The surface this nanobody covered was an exposed strand edge and the face of a neighbouring helix, lined with both acidic and basic side chains. It belonged to a sulfate transporter from Geomonas, and the sequence used may be just one domain of that protein.

Target: MDELTIESWQDPAAPGALGMKLTGSVTIAQAAGLKDELVAALGKGKDLKLDVSQVSEIDLTGLQLLEATHRSATLAGKLFCLEIGGNRAYLDTVEAAGFRRHMGCKHDTKNTCIWVGGDY

Starting nanobody: QVQLVESGGGLVQAGGSLTLSCVASGRTDSIYWIGWFRQAPGKEREFVAAIRMGRRITNYADSVKGRFTISRDDAKNTVYLQMNSLKPEETAVYYCAADVRHELLDSVGDVDYWGQGTQVTVSS

Backbone model:
Amino acid sequence: MDELTIESWQDPAAPGALGMKLTGSVTIAQAAGLKDELVAALGKGKDLKLDVSQVSEIDLTGLQLLEATHRSATLAGKLFCLEIGGNRAYLDTVEAAGFRRHMGCKHDTKNTCIWVGGDY
Amino acid sequence: QVQLVESGGGLVQAGGSLTLSCVASGRTDSIYWIGWFRQAPGKEREFVAAIRMGRRITNYADSVKGRFTISRDDAKNTVYLQMNSLKPEETAVYYCAADVRHELLDSVGDVDYWGQGTQVTVSS
């Protein structure tokens, strides 16, 4: 099923932080909706923790959206962190698409590049 | 131009469940988020939960995570808040709220329209 559910939570002890949990598919069909929510959160100055552990499918469009979001957060001085939880569908796609990095990104001045590490 | 009417409040014992309803009318096609806030006696009004109209996107206060579920019936222009495992400290007036400015609905300042409120009392 090509659906995406997004559930988010506000930590009252850290009101500048937003946790978002994605369940389902993050592909070209879902990209516009997810992009809108990520842009809205960054526009309110939120640090983002994105839980992709329950993503069943992600394609190149989904990976490019994550890269663009990481870049935007970095330029705005905000954190963008992924919780992967050992998700093989996600990790295999990152590896196959060539997004895995052994060193930090050019724009990652705080060593928070989302493509470094992981248990591939 | 948007009216919100809550119902479903009442008295419930701790650990119990209650479902609130919010019926939207008027310019409902302009609504981006509908959600719930609550105000306990002597406290400020605080965010509880919100649902994005037209997509499977929800936002919850961390304090209600796993116990409350927000949902909608688009045909009836109705949003529901299912509250399970209620605690006495959740006694409050619950307000339906709507955002038409296309912002993430998580604070009082994001709200464009308020309902009248419905009282929820959780007894110990």

Residues are numbered sequentially along each chain, not by an antibody scheme. At the start, the binder's CDR2 and adjoining framework ran alongside target residues I6 to Q10, pairing backbone to backbone, while CDR3 reached target K44 and K46.

All structures and binding changes here came from computer prediction, not from the lab. Each candidate was made from the incumbent, the best design up to that point, and compared with it.

## Candidate 1: N59I

Taken alone, the N59I variant may well bind far less tightly than the incumbent, according to the prediction. In CDR2, N59 had hydrogen-bonded to target S8 and Q10. Isoleucine's side chain cannot do that, which may be why no reliable complex emerged. The starting design stayed.

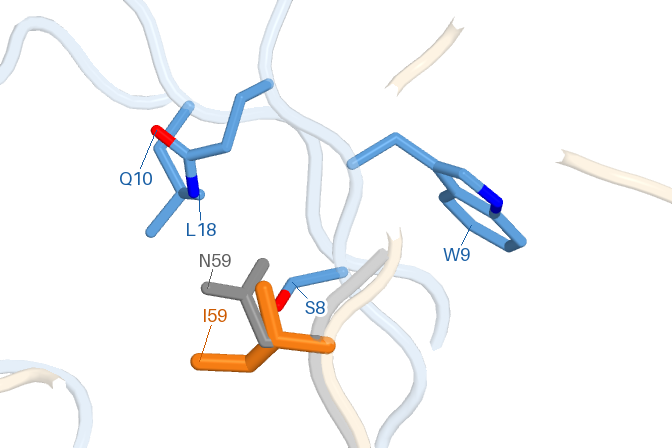
N59I on the earlier design's pose near target S8, W9, Q10 and L18, with the old side chain gray, the new one orange and target residues blue. Throughout, dashed lines are the polar contacts of just the one model drawn; the text counts only contacts that most of the models share.

## Candidate 2: H102Q and G109S

In this model, H102Q with G109S appeared to leave the binder better at binding. Neither CDR3 position had held a steady contact. Q102 now grazed target D36, S109 made no lasting contact, and binder L104 stopped packing against target K44. These shifts did not clearly explain the gain or separate the substitutions. Both were carried forward.

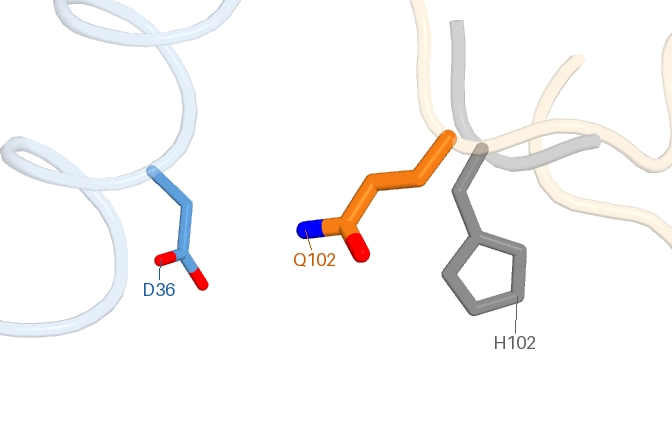
H102Q beside target D36.

## Candidate 3: R56N

R56N was predicted to disfavor complex formation. This CDR2 arginine had formed a salt bridge with target E3 and a hydrogen bond with T5. Asparagine kept the packing on T5 and the backbone pairing with I6, but offered E3 only a neutral hydrogen bond. Losing the charge pair probably hurt here, and R56 stayed.

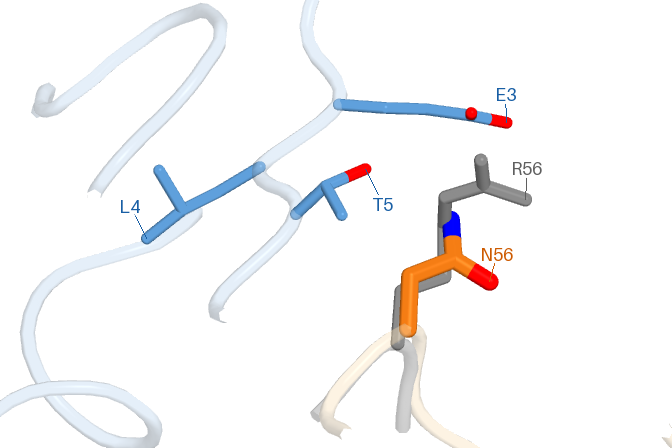
R56N beside target E3, L4 and T5.

## Candidate 4: T58N and D106Y

With T58N and D106Y, predicted binding went down sharply. Binder T58 had paired with the backbone of target I6 and S8, while D106 had hydrogen-bonded to Q10 and formed salt bridges with K44 and K46. The variant had no dependable placement. Tyrosine lacks the charge those lysines attract, but either substitution could have been responsible, and both were dropped.

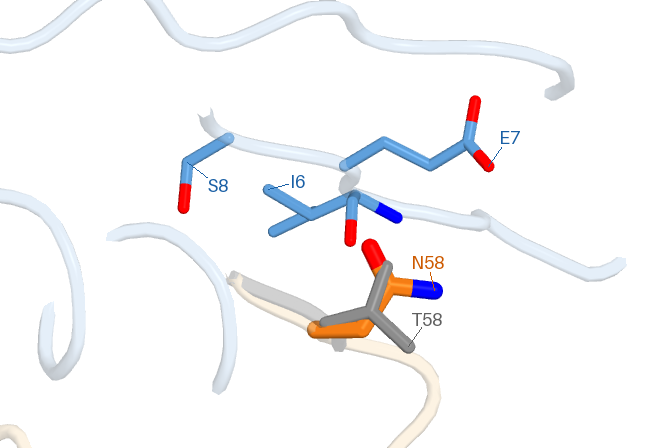
T58N on the earlier design's pose, near target I6, E7 and S8.

## Candidate 5: D110G

On its own, D110G was expected to bind far less tightly than the incumbent. It removed a CDR3 salt bridge to target K44, and the model no longer settled on a complex. Lost charge and a looser loop were both plausible causes. D110 was retained.

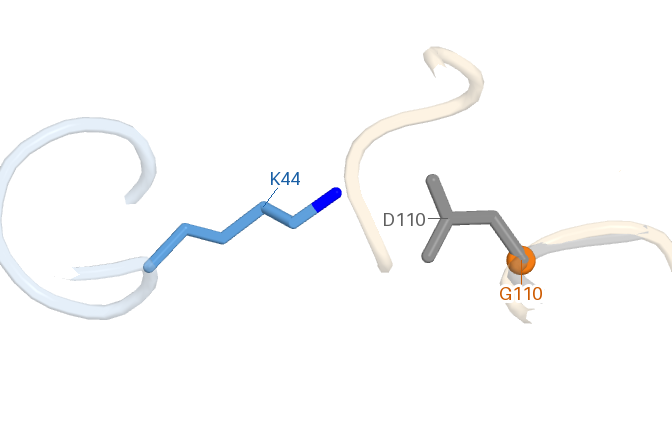
D110G on the earlier design's pose, near target K44.

## Candidate 6: E103G

In the model, E103G appeared to make the binder much worse at binding. E103 had no steady contact with the target, so contacts could not explain why the predicted placement became unreliable. Glycine may have unsettled the shape of CDR3. The incumbent stood.

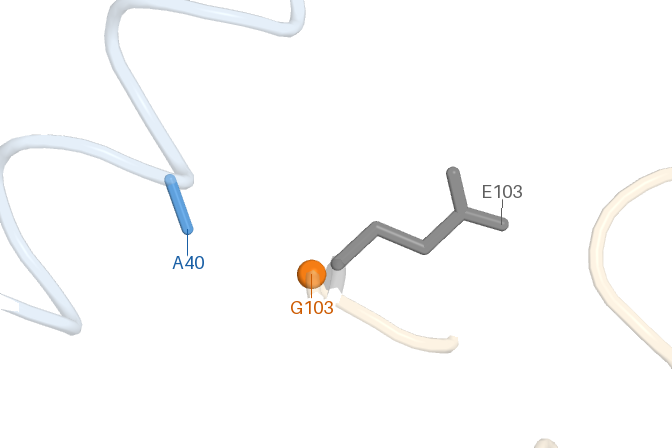
E103G on the earlier design's pose, near target A40.

## Candidate 7: D106Q

D106Q likely disfavored complex formation strongly, by the computed result. Glutamine could in principle still hydrogen-bond to target Q10, but it could not replace aspartate's salt bridges to K44 and K46. No trustworthy complex formed, suggesting that polarity without negative charge was insufficient. D106 remained.

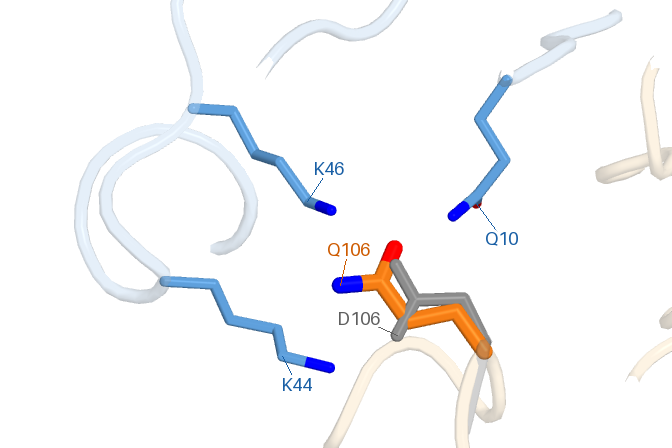
D106Q on the earlier design's pose, near target Q10, K44 and K46.

## Candidate 8: I57V

Predicted binding went up with I57V. Valine packed against target I6 and E37, as isoleucine had. Elsewhere, binder R55 gained a salt bridge to target D36, and binder Y60 began packing against E7. The smaller side chain may have let CDR2 settle differently between strand and helix. This became the incumbent.

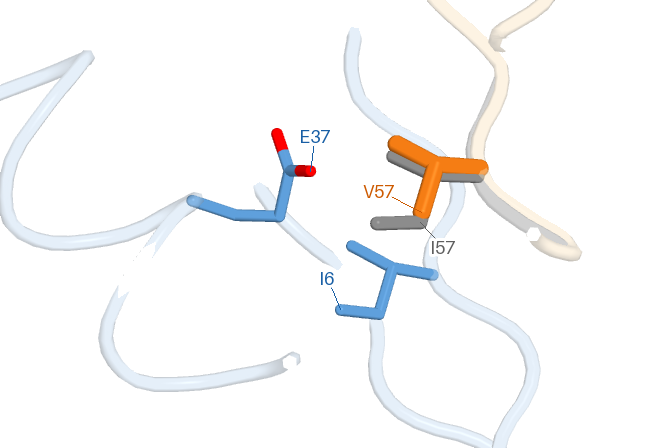
I57V beside target I6 and E37.

## Candidate 9: R56N, V57R and V100L

Taken together, R56N, V57R and V100L were predicted to bind more tightly than the incumbent. R57 kept valine's packing on target I6 and E37, adding a hydrogen bond to S8 and a salt bridge to E37. N56 gave up the contacts with target E3, and position 100 in CDR3 had no steady contact before or after.

Arginine's long, charge-tipped side chain was the likeliest benefit, especially since R56N alone had fared worse, but this candidate did not isolate it. All three substitutions were carried forward.

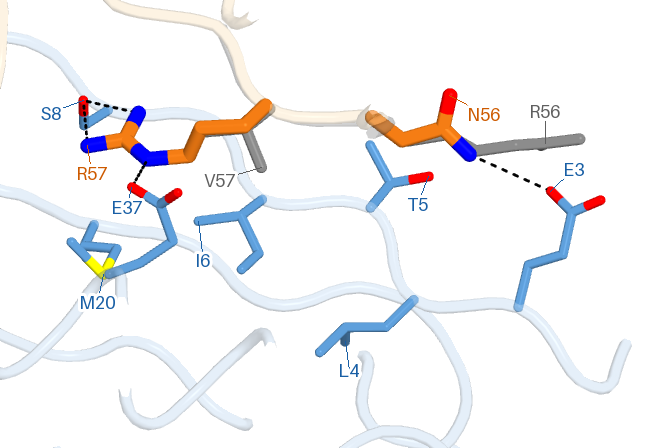
R56N and V57R among target E3, L4, T5, I6, S8, M20 and E37.

## Candidate 10: R52I and S107P

In this model, R52I with S107P appeared to leave the binder far worse at binding. R52 in CDR2 had formed a salt bridge with target E37, whereas S107 in CDR3 had only brushed K44. No convincing complex emerged. The missing charge, proline's backbone constraint or both could have been the cause, and neither substitution was kept.

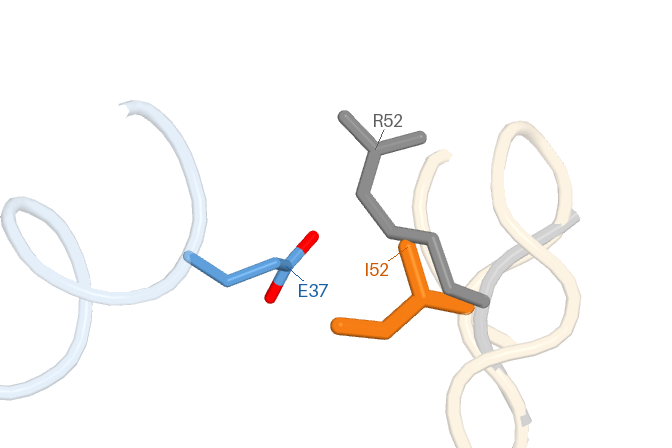
R52I on the earlier design's pose, near target E37.

## Candidate 11: R55N

R55N was computed to disfavor complex formation. The CDR2 arginine had formed salt bridges with D36 and E37 on the target helix, while asparagine managed only a hydrogen bond to E37. This acidic patch seemed to prefer a long, positive partner, and R55 stayed.

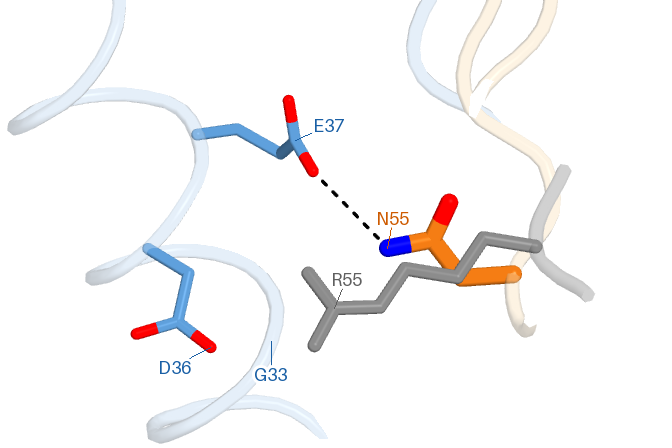
R55N beside target G33, D36 and E37.

## Candidate 12: R57I

With R57I, modelled binding fell steeply. Isoleucine could not supply arginine's hydrogen bond to target S8 or its salt bridge to E37, and the placement became uncertain. Yet isoleucine had been tolerated here in the starting design. Its effect seemed to depend on context, perhaps because R56 had since been replaced. R57 was kept.

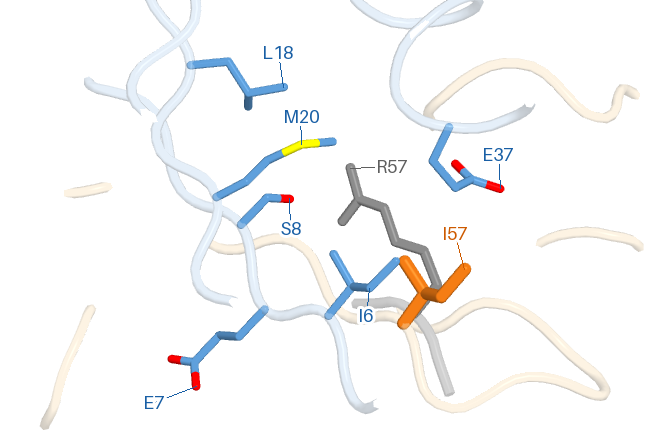
R57I among target I6, E7, S8, L18, M20 and E37.

## Candidate 13: R57S

By itself, R57S was predicted to bind far less tightly than the incumbent. Serine touched and hydrogen-bonded to target E37, but lost the salt bridge and the contacts with I6 and S8. Binder R55 also lost its salt bridge to E37. Serine was probably too short to link helix and strand, and the incumbent held.

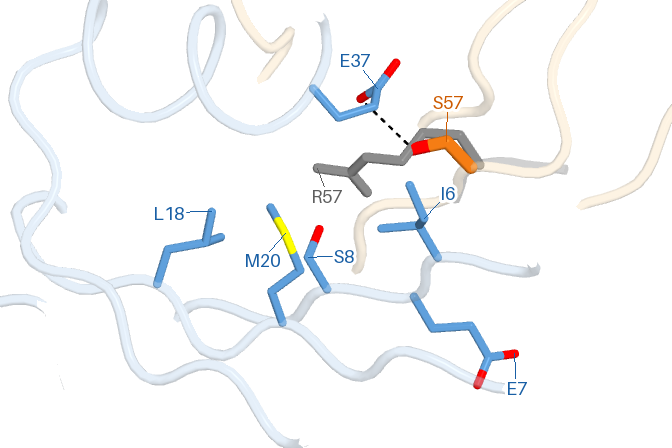
R57S among target I6, E7, S8, L18, M20 and E37.

## Candidate 14: R57L

In the prediction, R57L left the binder much worse at binding. Leucine offered bulk but no polar tip for target S8 or E37, and no reliable complex was found. As with isoleucine, hydrophobic packing alone seemed inadequate in this background. R57 remained.

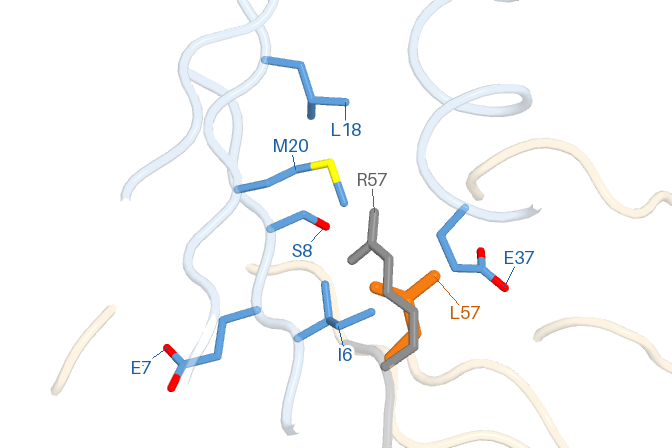
R57L among target I6, E7, S8, L18, M20 and E37.

## Candidate 15: N56I

N56I likely disfavored complex formation in the model. Like asparagine, isoleucine packed on target T5 and paired with the backbone of I6. Binder R55 even gained a hydrogen bond to the backbone of target G33, so the contacts did not account for the decline. N56 stayed.

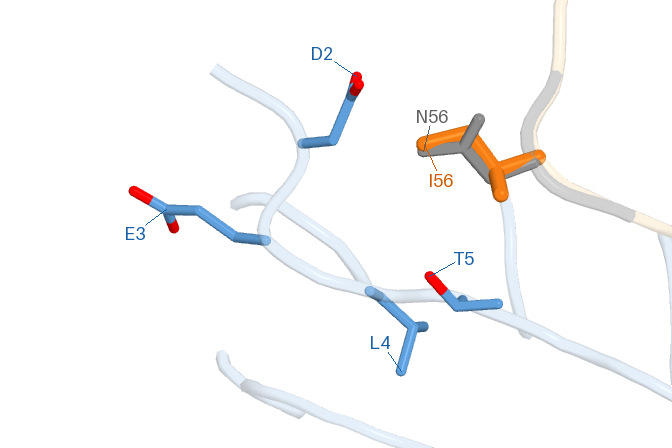
N56I beside target D2, E3, L4 and T5.

## Candidate 16: T58S, N59F and D106K

Computed binding dropped sharply with T58S, N59F and D106K. Serine trimmed a strand-pairing residue, phenylalanine removed the side chain that hydrogen-bonded to target S8 and Q10, and lysine put positive charge where D106 had met target K44 and K46. The variant had no credible placement. That fitted earlier losses at positions 59 and 106, though blame could not be divided. None was kept.

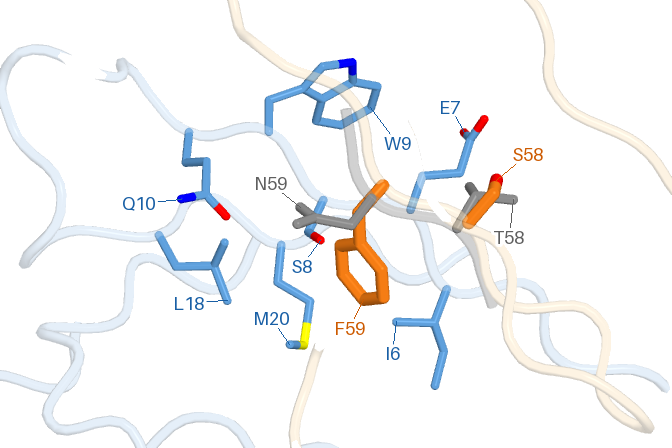
N59F and T58S on the earlier design's pose, among target I6 through Q10, L18 and M20.

## Candidate 17: N56D and R57K

Together, N56D and R57K were expected to bind far less tightly than the incumbent. N56 had rested on target T5, and R57 had linked I6, S8 and E37. No dependable complex emerged. Aspartate may have been repelled by nearby target E3, or lysine may have lacked arginine's reach and hydrogen-bonding range. Both were dropped.

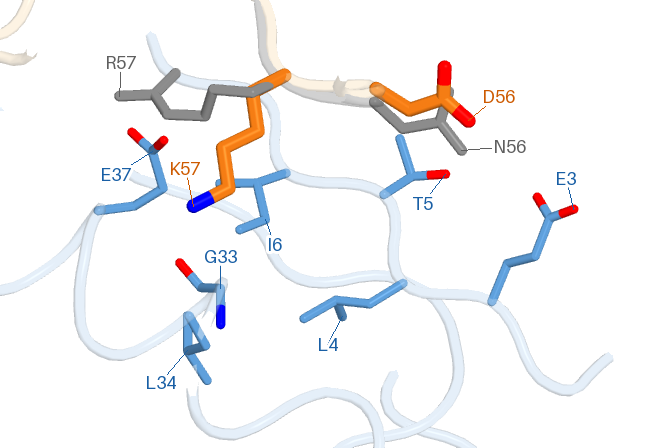
R57K and N56D on the earlier design's pose, among target E3 through I6, G33, L34 and E37.

## Candidate 18: D99L

In this model, D99L appeared to leave the binder better at binding. Neither residue at this CDR3 position made steady contact with the target, although binder R55 gained a hydrogen bond to the backbone of target G33. That bond had also appeared with N56I, so it was a weak explanation. The benefit may have come indirectly through loop shape. D99L was kept.

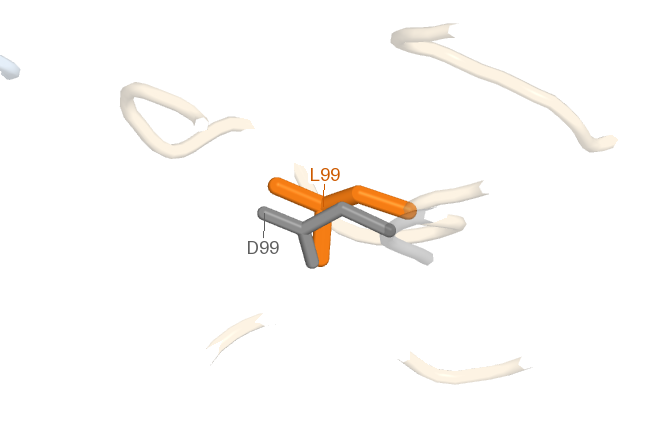
D99L, with no target residue close enough to be drawn.

## What the predictions favored

Candidate 18 was the best design overall, carrying R56N, I57R, D99L, V100L, H102Q and G109S. Its predicted binding was far better than that of the start, and its interface was modelled with confidence.

Final nanobody: QVQLVESGGGLVQAGGSLTLSCVASGRTDSIYWIGWFRQAPGKEREFVAAIRMGRNRTNYADSVKGRFTISRDDAKNTVYLQMNSLKPEETAVYYCAALLRQELLDSVSDVDYWGQGTQVTVSS

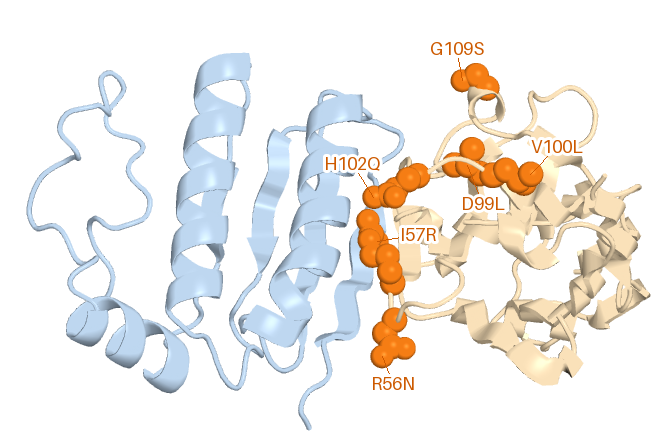
The final complex, with the target pale blue, the binder pale orange and side chains that differ from the start as orange spheres.

Along the target strand, the predictions favored backbone pairing through binder positions 56, 58, 60 and 62, with polar N59 meeting S8 and Q10. Binder Y60 and K65 packed against target W9, though neither was varied. At position 56, arginine beat asparagine in one background, and asparagine beat isoleucine in another.

Facing the helix, the favored design placed R52, R55 and R57 against acidic E37, with R55 and Q102 also meeting D36. Target K44 and K46 called for the opposite charge, supplied by binder D106 and, for K44, D110.

The predictions argued against removing those charges, making position 59 hydrophobic, or putting a short or hydrophobic residue at 57 once R56 was gone. They also disfavored glycine at 103 and favored leucine at 99, so CDR3 positions without steady target contacts deserved care too.